# A nanobody against a DnaA C-terminal domain

A tyrosine stands out at the site we are looking at, a broad aromatic ring on a helical surface it shares with charged and aliphatic side chains. It belongs to our target, a chromosomal replication initiator DnaA C-terminal domain-containing protein from Aurantimonas coralicida, of which this sequence may be just one domain.

Here is the target: MNGPTIRCIQRETAIAFDVPLDAMTERGATRDLTRARHAAMYLARCLTNKSFPVVARCFGRDHATIMYGVDRVRHFHQRDPDFKRRINAAAEAVAKTVK

And here is our starting binder, a nanobody of 125 residues: QVQLVESGGGLVQAGGSLRLACIASGRTSSLDNVAWFRQAPGKEREFVAAIRLSDGSTYYGESVKGRFTISRDNAKNTVYLQMNRLKPEDTAVYFCAASAGRRTVSDDDLRYVFWGQGTQVTVSS

Predicted complex (target, then binder):
């Protein structure tokens, strides 16, 4: 009886956004890497019960950075049809892995 | 892929009624809860109502309790929001949202991963 891990979320999001998994923890700042990282941060908050500080440790970021990324998804990125399609695909893939 | 589509929005006079529908399609078997949120221009998104799909339990925001009723038709994969005694303050874009992965019902929009595009409700005075 386990919910998804943040590592699983990072992996499935990297796949859905076609970026390397390393993008979740590395300091890369391209638009595509940042979009994918923000999506994974958002899904970590949506699909797990983990606190902002716990999520932050998994991404190698401070929790203010997690809050910013989540807010970007809530207010801006979900209006982009391509982003919405990719984040939904990641969410569905994560849901399939939960036992 | 899970898709949510809202319908039933429109213009209505104060005191009137409107019924919104949220139709779910795709892999809907993993969905646990469906909620309605609303957002007026320049305001934060506000929880309206939620229903747990497993047992039909309903939950309401304080501003709508007693006026709005959430219900479901599982055979049609549809959740309804009946809105009565509408006030100008109810004017907003109404969003249907769904949670998955055995989540508890919540008034926090961050617990809902699937979202519709929204439907406009305008209540004239």

Every structure and every verdict on binding here comes from prediction, and none from experiment. Residues are numbered sequentially along each chain, without an antibody numbering scheme.

Our tyrosine is Tyr42. In the starting model, the nanobody's CDR3 loop reaches it, along with the target's Arg45, Arg74 and the helix around Ala91. CDR1 lies by the target's Lys96, and framework residues form hydrogen bonds to its Lys84 and Glu92. Each mutant carries one substitution in the binder and is compared with the parent sequence, meaning the best design so far.

## Val113Ala

We begin in CDR3 with Val113Ala, which is computed to be unfavorable. The parent's valine rests against the target's Leu47 and Ala91, and with alanine the model finds no reliable placement for the binder. Two methyl groups are gone, so we may be leaving a hydrophobic patch underfilled.

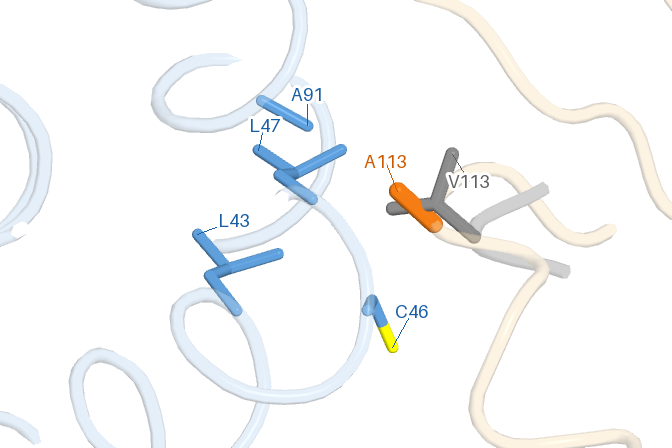
Val113Ala beside the target's Leu43, Cys46, Leu47 and Ala91, with the old side chain in gray, the new one in orange and target residues in blue. Dashes in these pictures mark polar contacts in a single prediction; the description keeps to bonds found in a majority of the models.

## Phe114Met

Next door, the Phe114Met mutant is predicted to bind more weakly. Phenylalanine lies along a target helix, over Asn88, Ala91 and Glu92, whereas methionine leaves the pose uncertain. Both are hydrophobic, which suggests that shape matters: a flat, rigid ring can cover a helix face in a way a flexible chain may not.

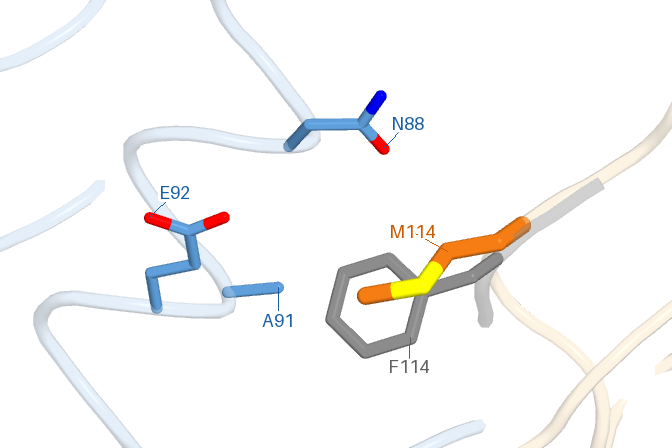
Phe114Met with the target's Asn88, Ala91 and Glu92.

## Val113Phe

Val113Phe is also computed to be unfavorable. Where valine touches the target's Leu47 and Ala91, the aromatic ring yields no dependable complex. Since shrinking this side chain also hurts, I infer a space of limited size that a ring overfills.

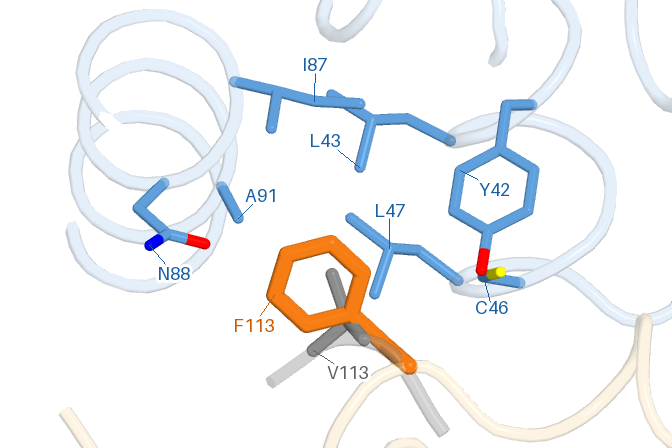
Val113Phe among target residues including Tyr42, Leu43, Cys46, Leu47 and Ala91.

## Val113Ile

Weaker binding is the prediction for Val113Ile. Isoleucine keeps valine's branching next to the backbone and adds just one carbon. Yet the fit against the target's Leu47 and Ala91 gives way to an unsettled pose, so there may be very little room to spare.

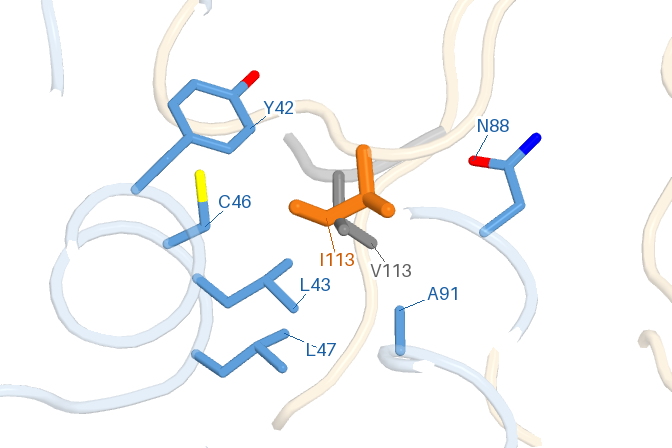
Val113Ile with the target's Leu43, Cys46, Leu47, Ala91 and their neighbors.

## Asp109Tyr

Further back along CDR3, Asp109Tyr is computed to be unfavorable. The aspartate forms a salt bridge with the target's Arg74, and with tyrosine we cannot place the binder with confidence. An aromatic ring can stack against arginine, but here it apparently cannot replace a compact negative charge.

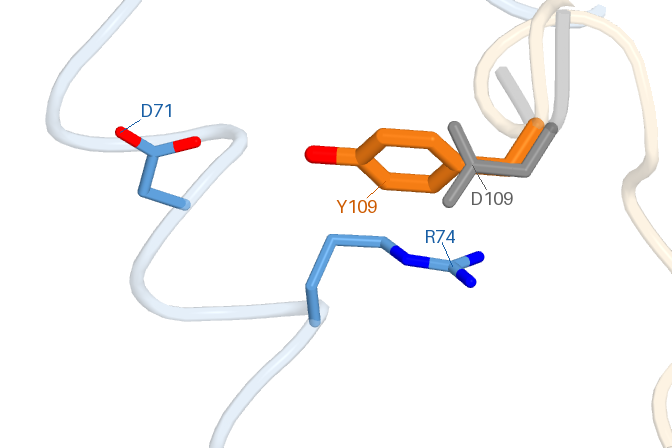
Asp109Tyr near the target's Asp71 and Arg74.

## Val113Leu

The Val113Leu mutant is predicted to bind more weakly than the parent sequence. Leucine branches one carbon further out than valine, and no trustworthy arrangement replaces the contacts with the target's Leu47 and Ala91. Taking alanine, phenylalanine, isoleucine and leucine together, this spot seems to select for valine's particular size and shape.

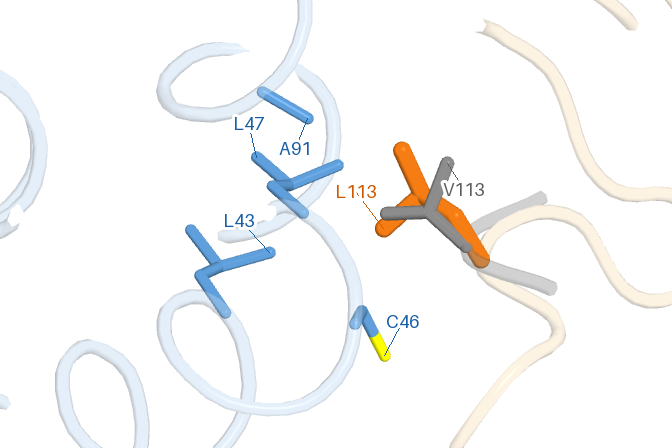
Val113Leu against the target's Leu43, Cys46, Leu47 and Ala91.

## Arg111Glu

Reversing a CDR3 charge with Arg111Glu is computed to be unfavorable. The binder's arginine sits close to the target's Arg45, so you might expect an acid to relieve repulsion. But that arginine also hydrogen-bonds to the backbone of the target's Arg45 and Thr48. Glutamate cannot donate such bonds, which may be why its pose is unresolved.

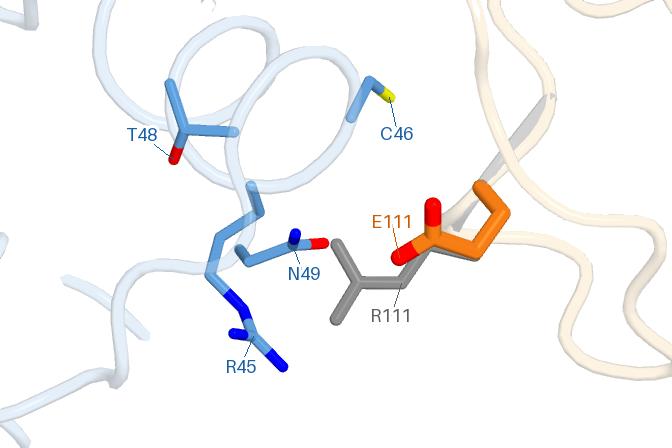
Arg111Glu, laid onto the parent's pose, with the target's Arg45, Cys46, Thr48 and Asn49.

## Arg27Phe

Over in CDR1, the Arg27Phe mutant is predicted to bind more tightly. Arginine presses against the target's Lys96, putting positive charges side by side. Phenylalanine keeps that contact and adds Ala95, while the backbone of the binder's Gly116 gains a hydrogen bond to the target's Lys84. A neutral ring plausibly suits lysine's hydrocarbon stem in this pose. Phe27 goes into the parent sequence.

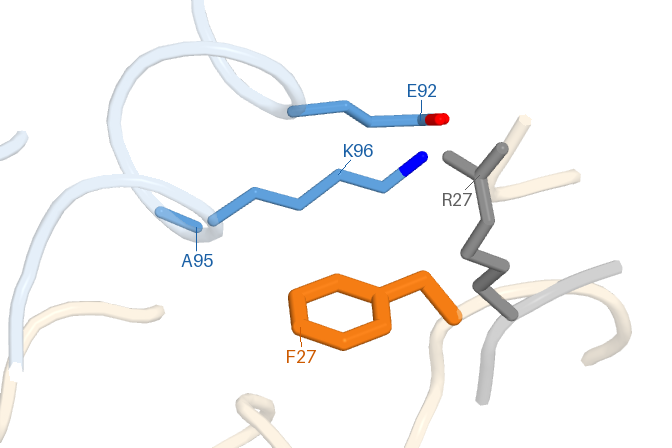
Arg27Phe beside the target's Glu92, Ala95 and Lys96.

## Leu110Ser

Back in CDR3, Leu110Ser is computed to be strongly favorable. Leucine leans on the target's Tyr42, Val70 and Arg74. Serine keeps only the Arg74 contact, but forms a hydrogen bond to the target's Arg45.

Now look at its neighbors in the binder. Asp108 gains a salt bridge to that same Arg45, Arg111 settles against it, and the backbone of Asp109 hydrogen-bonds to the target's Tyr42. Val113 loses touch with the target's Leu47, and the new Gly116 bond disappears. My reading is that a small polar residue lets the loop reseat into a better network. We carry Ser110 forward alongside Phe27.

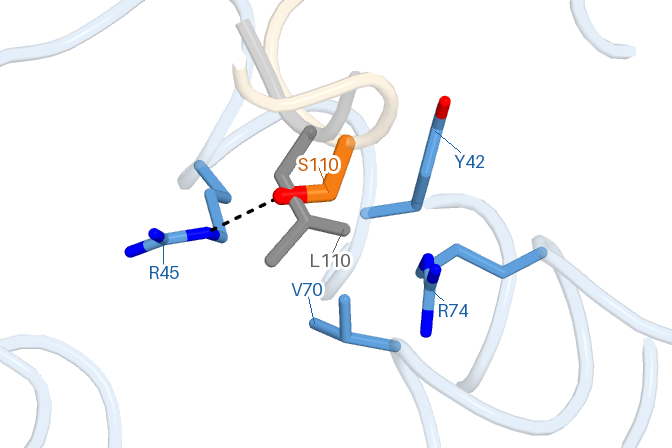
Leu110Ser with the target's Tyr42, Arg45, Val70 and Arg74.

## Tyr112Ile

Much weaker binding is predicted for Tyr112Ile, also in CDR3. The parent's residue hydrogen-bonds through its backbone to the target's Tyr42, and the mutant has no credible docked pose. Isoleucine has the same backbone atoms, so that contact alone does not explain the result. Perhaps the ring helps hold the loop in shape.

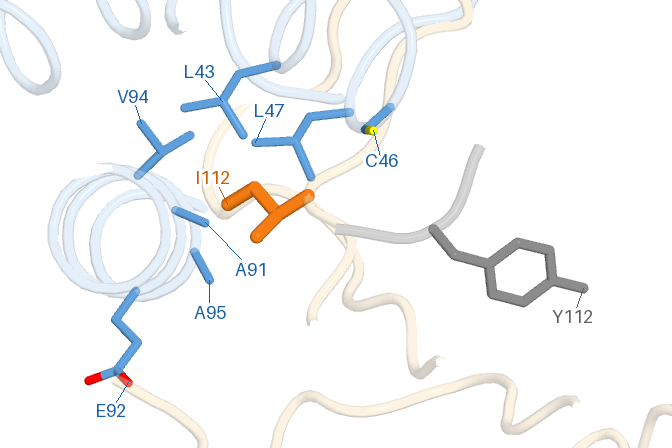
Tyr112Ile, laid onto the parent's pose, near target residues including Leu43, Leu47, Ala91 and Val94.

## Asp109Val

Asp109Val is computed to be highly unfavorable. The aspartate now has a double role, with its backbone bonded to the target's Tyr42 and its side chain paired with Arg74. Valine has no charge to offer, and the model cannot settle on a complex. As with tyrosine, losing the carboxylate is a likely cause.

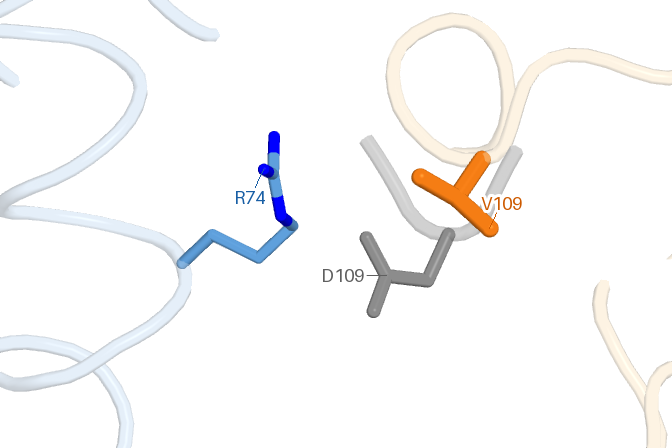
Asp109Val facing the target's Arg74.

## Arg102Pro

With Arg102Pro, earlier in CDR3, predicted binding is essentially unchanged. Arginine touches the target's Met1, while proline makes no consistent contact, and the binder's Arg103 loses a hydrogen bond to the backbone of the target's Cys46. Either those contacts contribute little in this parent, or a stiffer loop offsets their loss. We keep the arginine.

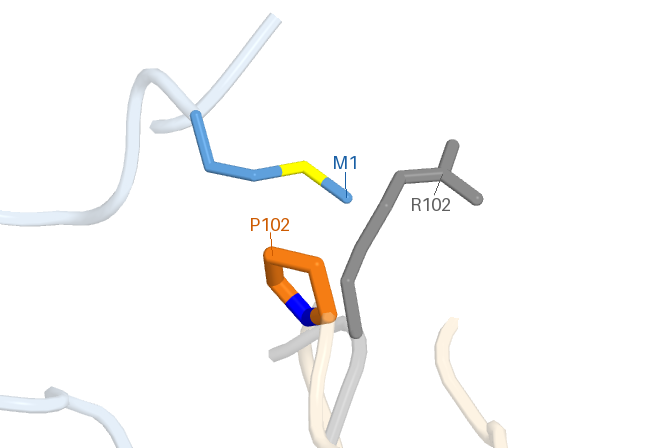
Arg102Pro near the target's Met1.

## Gly101Leu

One residue earlier, Gly101Leu is computed to be favorable. Glycine, having no side chain, only grazes the target's Leu47. Leucine reaches Pro4, Ala95 and Val98, all nonpolar target residues, so the gain probably comes from covering a hydrophobic patch that lay unused. Leu101 joins Phe27 and Ser110 in the parent sequence.

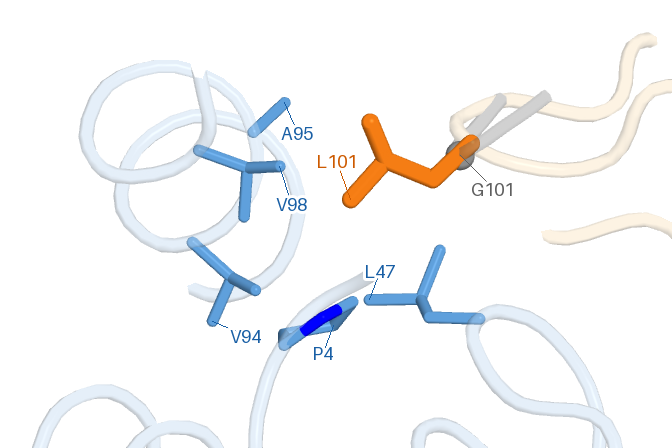
Gly101Leu with the target's Pro4, Leu47, Val94, Ala95 and Val98.

## Asp109Thr

The Asp109Thr mutant is predicted to bind far more weakly. Threonine still hydrogen-bonds to the target's Arg74, but the salt bridge and the backbone bond to Tyr42 are gone. The binder's Ser110 also leaves Arg74.

The changes extend to the framework, where the binder's Glu44 and Arg45 lose their hydrogen bonds to the target's His75 and Arg74 backbone, respectively. The binder's Trp115 picks up the target's Tyr42 and His77, apparently without making up the difference. A neutral hydroxyl seems a poor stand-in for aspartate.

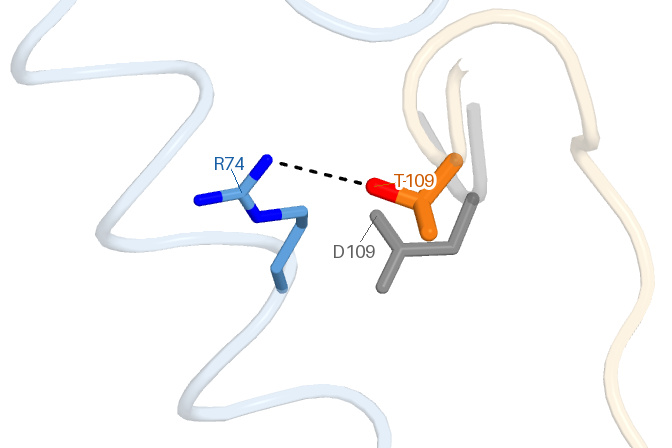
Asp109Thr beside the target's Arg74.

## Phe27Arg

Restoring the original CDR1 residue, Phe27Arg, is computed to be roughly neutral. In this parent, phenylalanine lies against the target's Glu92 and Lys96; arginine gives up those contacts and sits near another positive residue, the target's Lys99. The contacts do not explain the tie, and we should treat phenylalanine's earlier advantage as dependent on context. Phe27 stays.

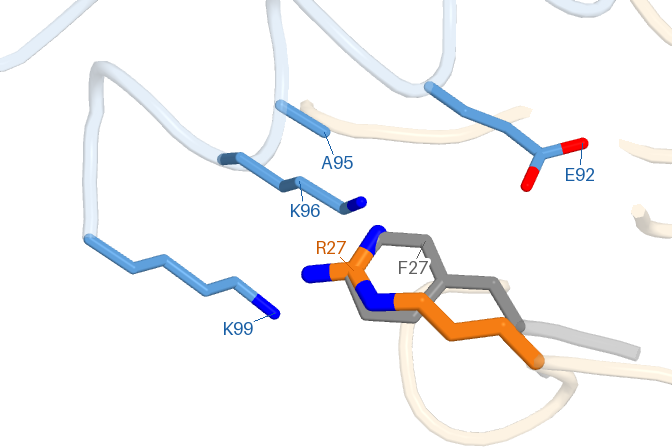
Phe27Arg with the target's Glu92, Ala95, Lys96 and Lys99.

## Ser110Leu

Another reversion, Ser110Leu, gives a mutant predicted to bind more weakly. Leucine recovers its place against the target's Tyr42, Val70 and Arg74, and the binder's Val113 regains the target's Leu47. In exchange, the target's Arg45 loses both serine's hydrogen bond and the salt bridge from Asp108, and the binder's Glu44 and Arg45 again lose their hydrogen bonds. This supports the idea that the polar network is worth more than leucine's hydrophobic contacts.

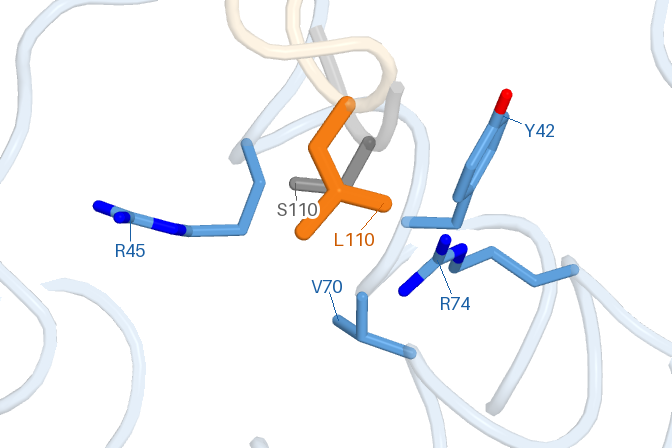
Ser110Leu among the target's Tyr42, Arg45, Val70 and Arg74.

## Ser110Val

For Ser110Val, the computed effect is strongly unfavorable. Valine touches the target's Tyr42 and Arg74 but cannot hydrogen-bond to its Arg45. The binder's Asp108 and Arg111 lose their salt bridge and side-chain packing with that arginine, and Asp109 loses its backbone bond to Tyr42. Valine is smaller than leucine yet fares worse, so size alone is not the answer. It may forfeit serine's network without matching leucine's reach to the target's Val70.

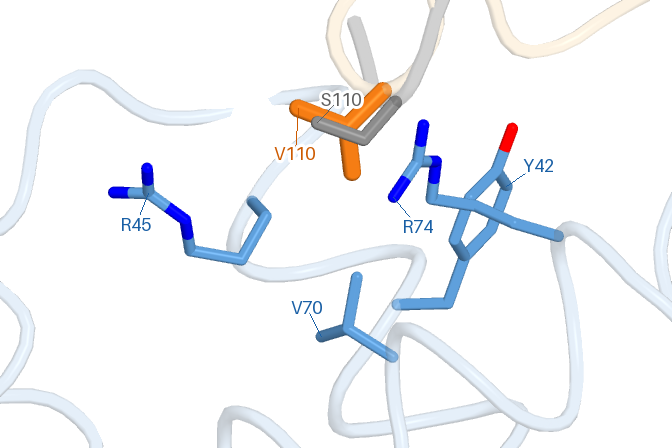
Ser110Val with the target's Tyr42, Arg45, Val70 and Arg74.

## Asp109Glu

The Asp109Glu mutant is predicted to bind much more weakly. Glutamate keeps the salt bridge and lies against the target's Arg74, and the binder's Glu44 pairs with that arginine too. However, the backbone bond to the target's Tyr42 is lost, as is Ser110's contact with Arg74. So charge is not sufficient. Across tyrosine, valine, threonine and glutamate, the simplest inference is that this position needs a negative charge at aspartate's shorter reach.

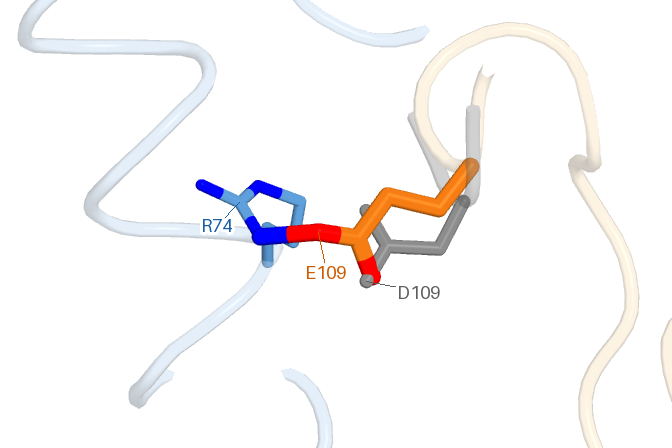
Asp109Glu facing the target's Arg74.

## What this target wants from a binder

Our best design carries Arg27Phe, Gly101Leu and Leu110Ser. It has a confidently modelled interface and is predicted to bind far more tightly than the starting nanobody.

Here is its sequence: QVQLVESGGGLVQAGGSLRLACIASGFTSSLDNVAWFRQAPGKEREFVAAIRLSDGSTYYGESVKGRFTISRDNAKNTVYLQMNRLKPEDTAVYFCAASALRRTVSDDDSRYVFWGQGTQVTVSS

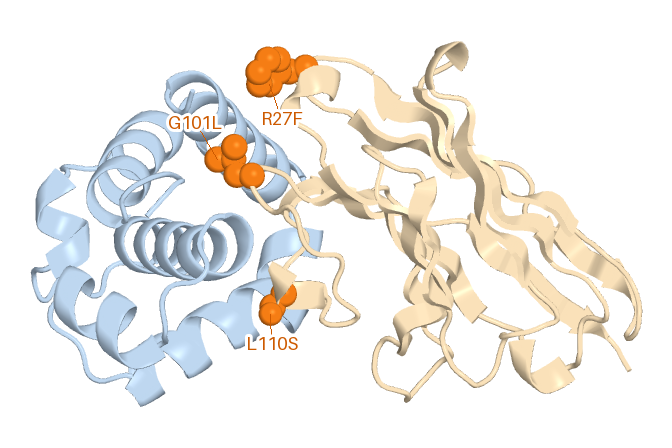
The whole final complex, with the target in pale blue, the binder in pale orange and the side chains that differ from the start as orange spheres.

The predictions favor a CDR3 that serves two kinds of surface. Around the target's Tyr42, Arg45 and Arg74, they favor precise polar chemistry: aspartate at binder position 109, a small hydroxyl-bearing serine at 110, and arginine at 111 to bond with the target's backbone. The binder's Asp108 adds a salt bridge, though it is never varied. Tyrosine is preferred to isoleucine at 112, for reasons that remain uncertain.

On the more hydrophobic surface, they favor fitted nonpolar side chains. That means leucine at 101 over the target's Pro4, Ala95 and Val98; valine at 113, which ends up against Leu43, Cys46 and Ala91; and phenylalanine at 114 along Asn88, Ala91 and Glu92. Phenylalanine at 27 helps in one background only. Position 102 tolerates proline before Leu101 arrives, but its arginine hydrogen-bonds to the target's Asn49 and nearby backbone in the final model, so that freedom may not carry over.

As for what to avoid, the predictions argue against resizing Val113, trading the ring at 114 for a flexible chain, neutralizing or lengthening Asp109, putting an aliphatic side chain at 110, and reversing the charge of Arg111 merely because another arginine is close by.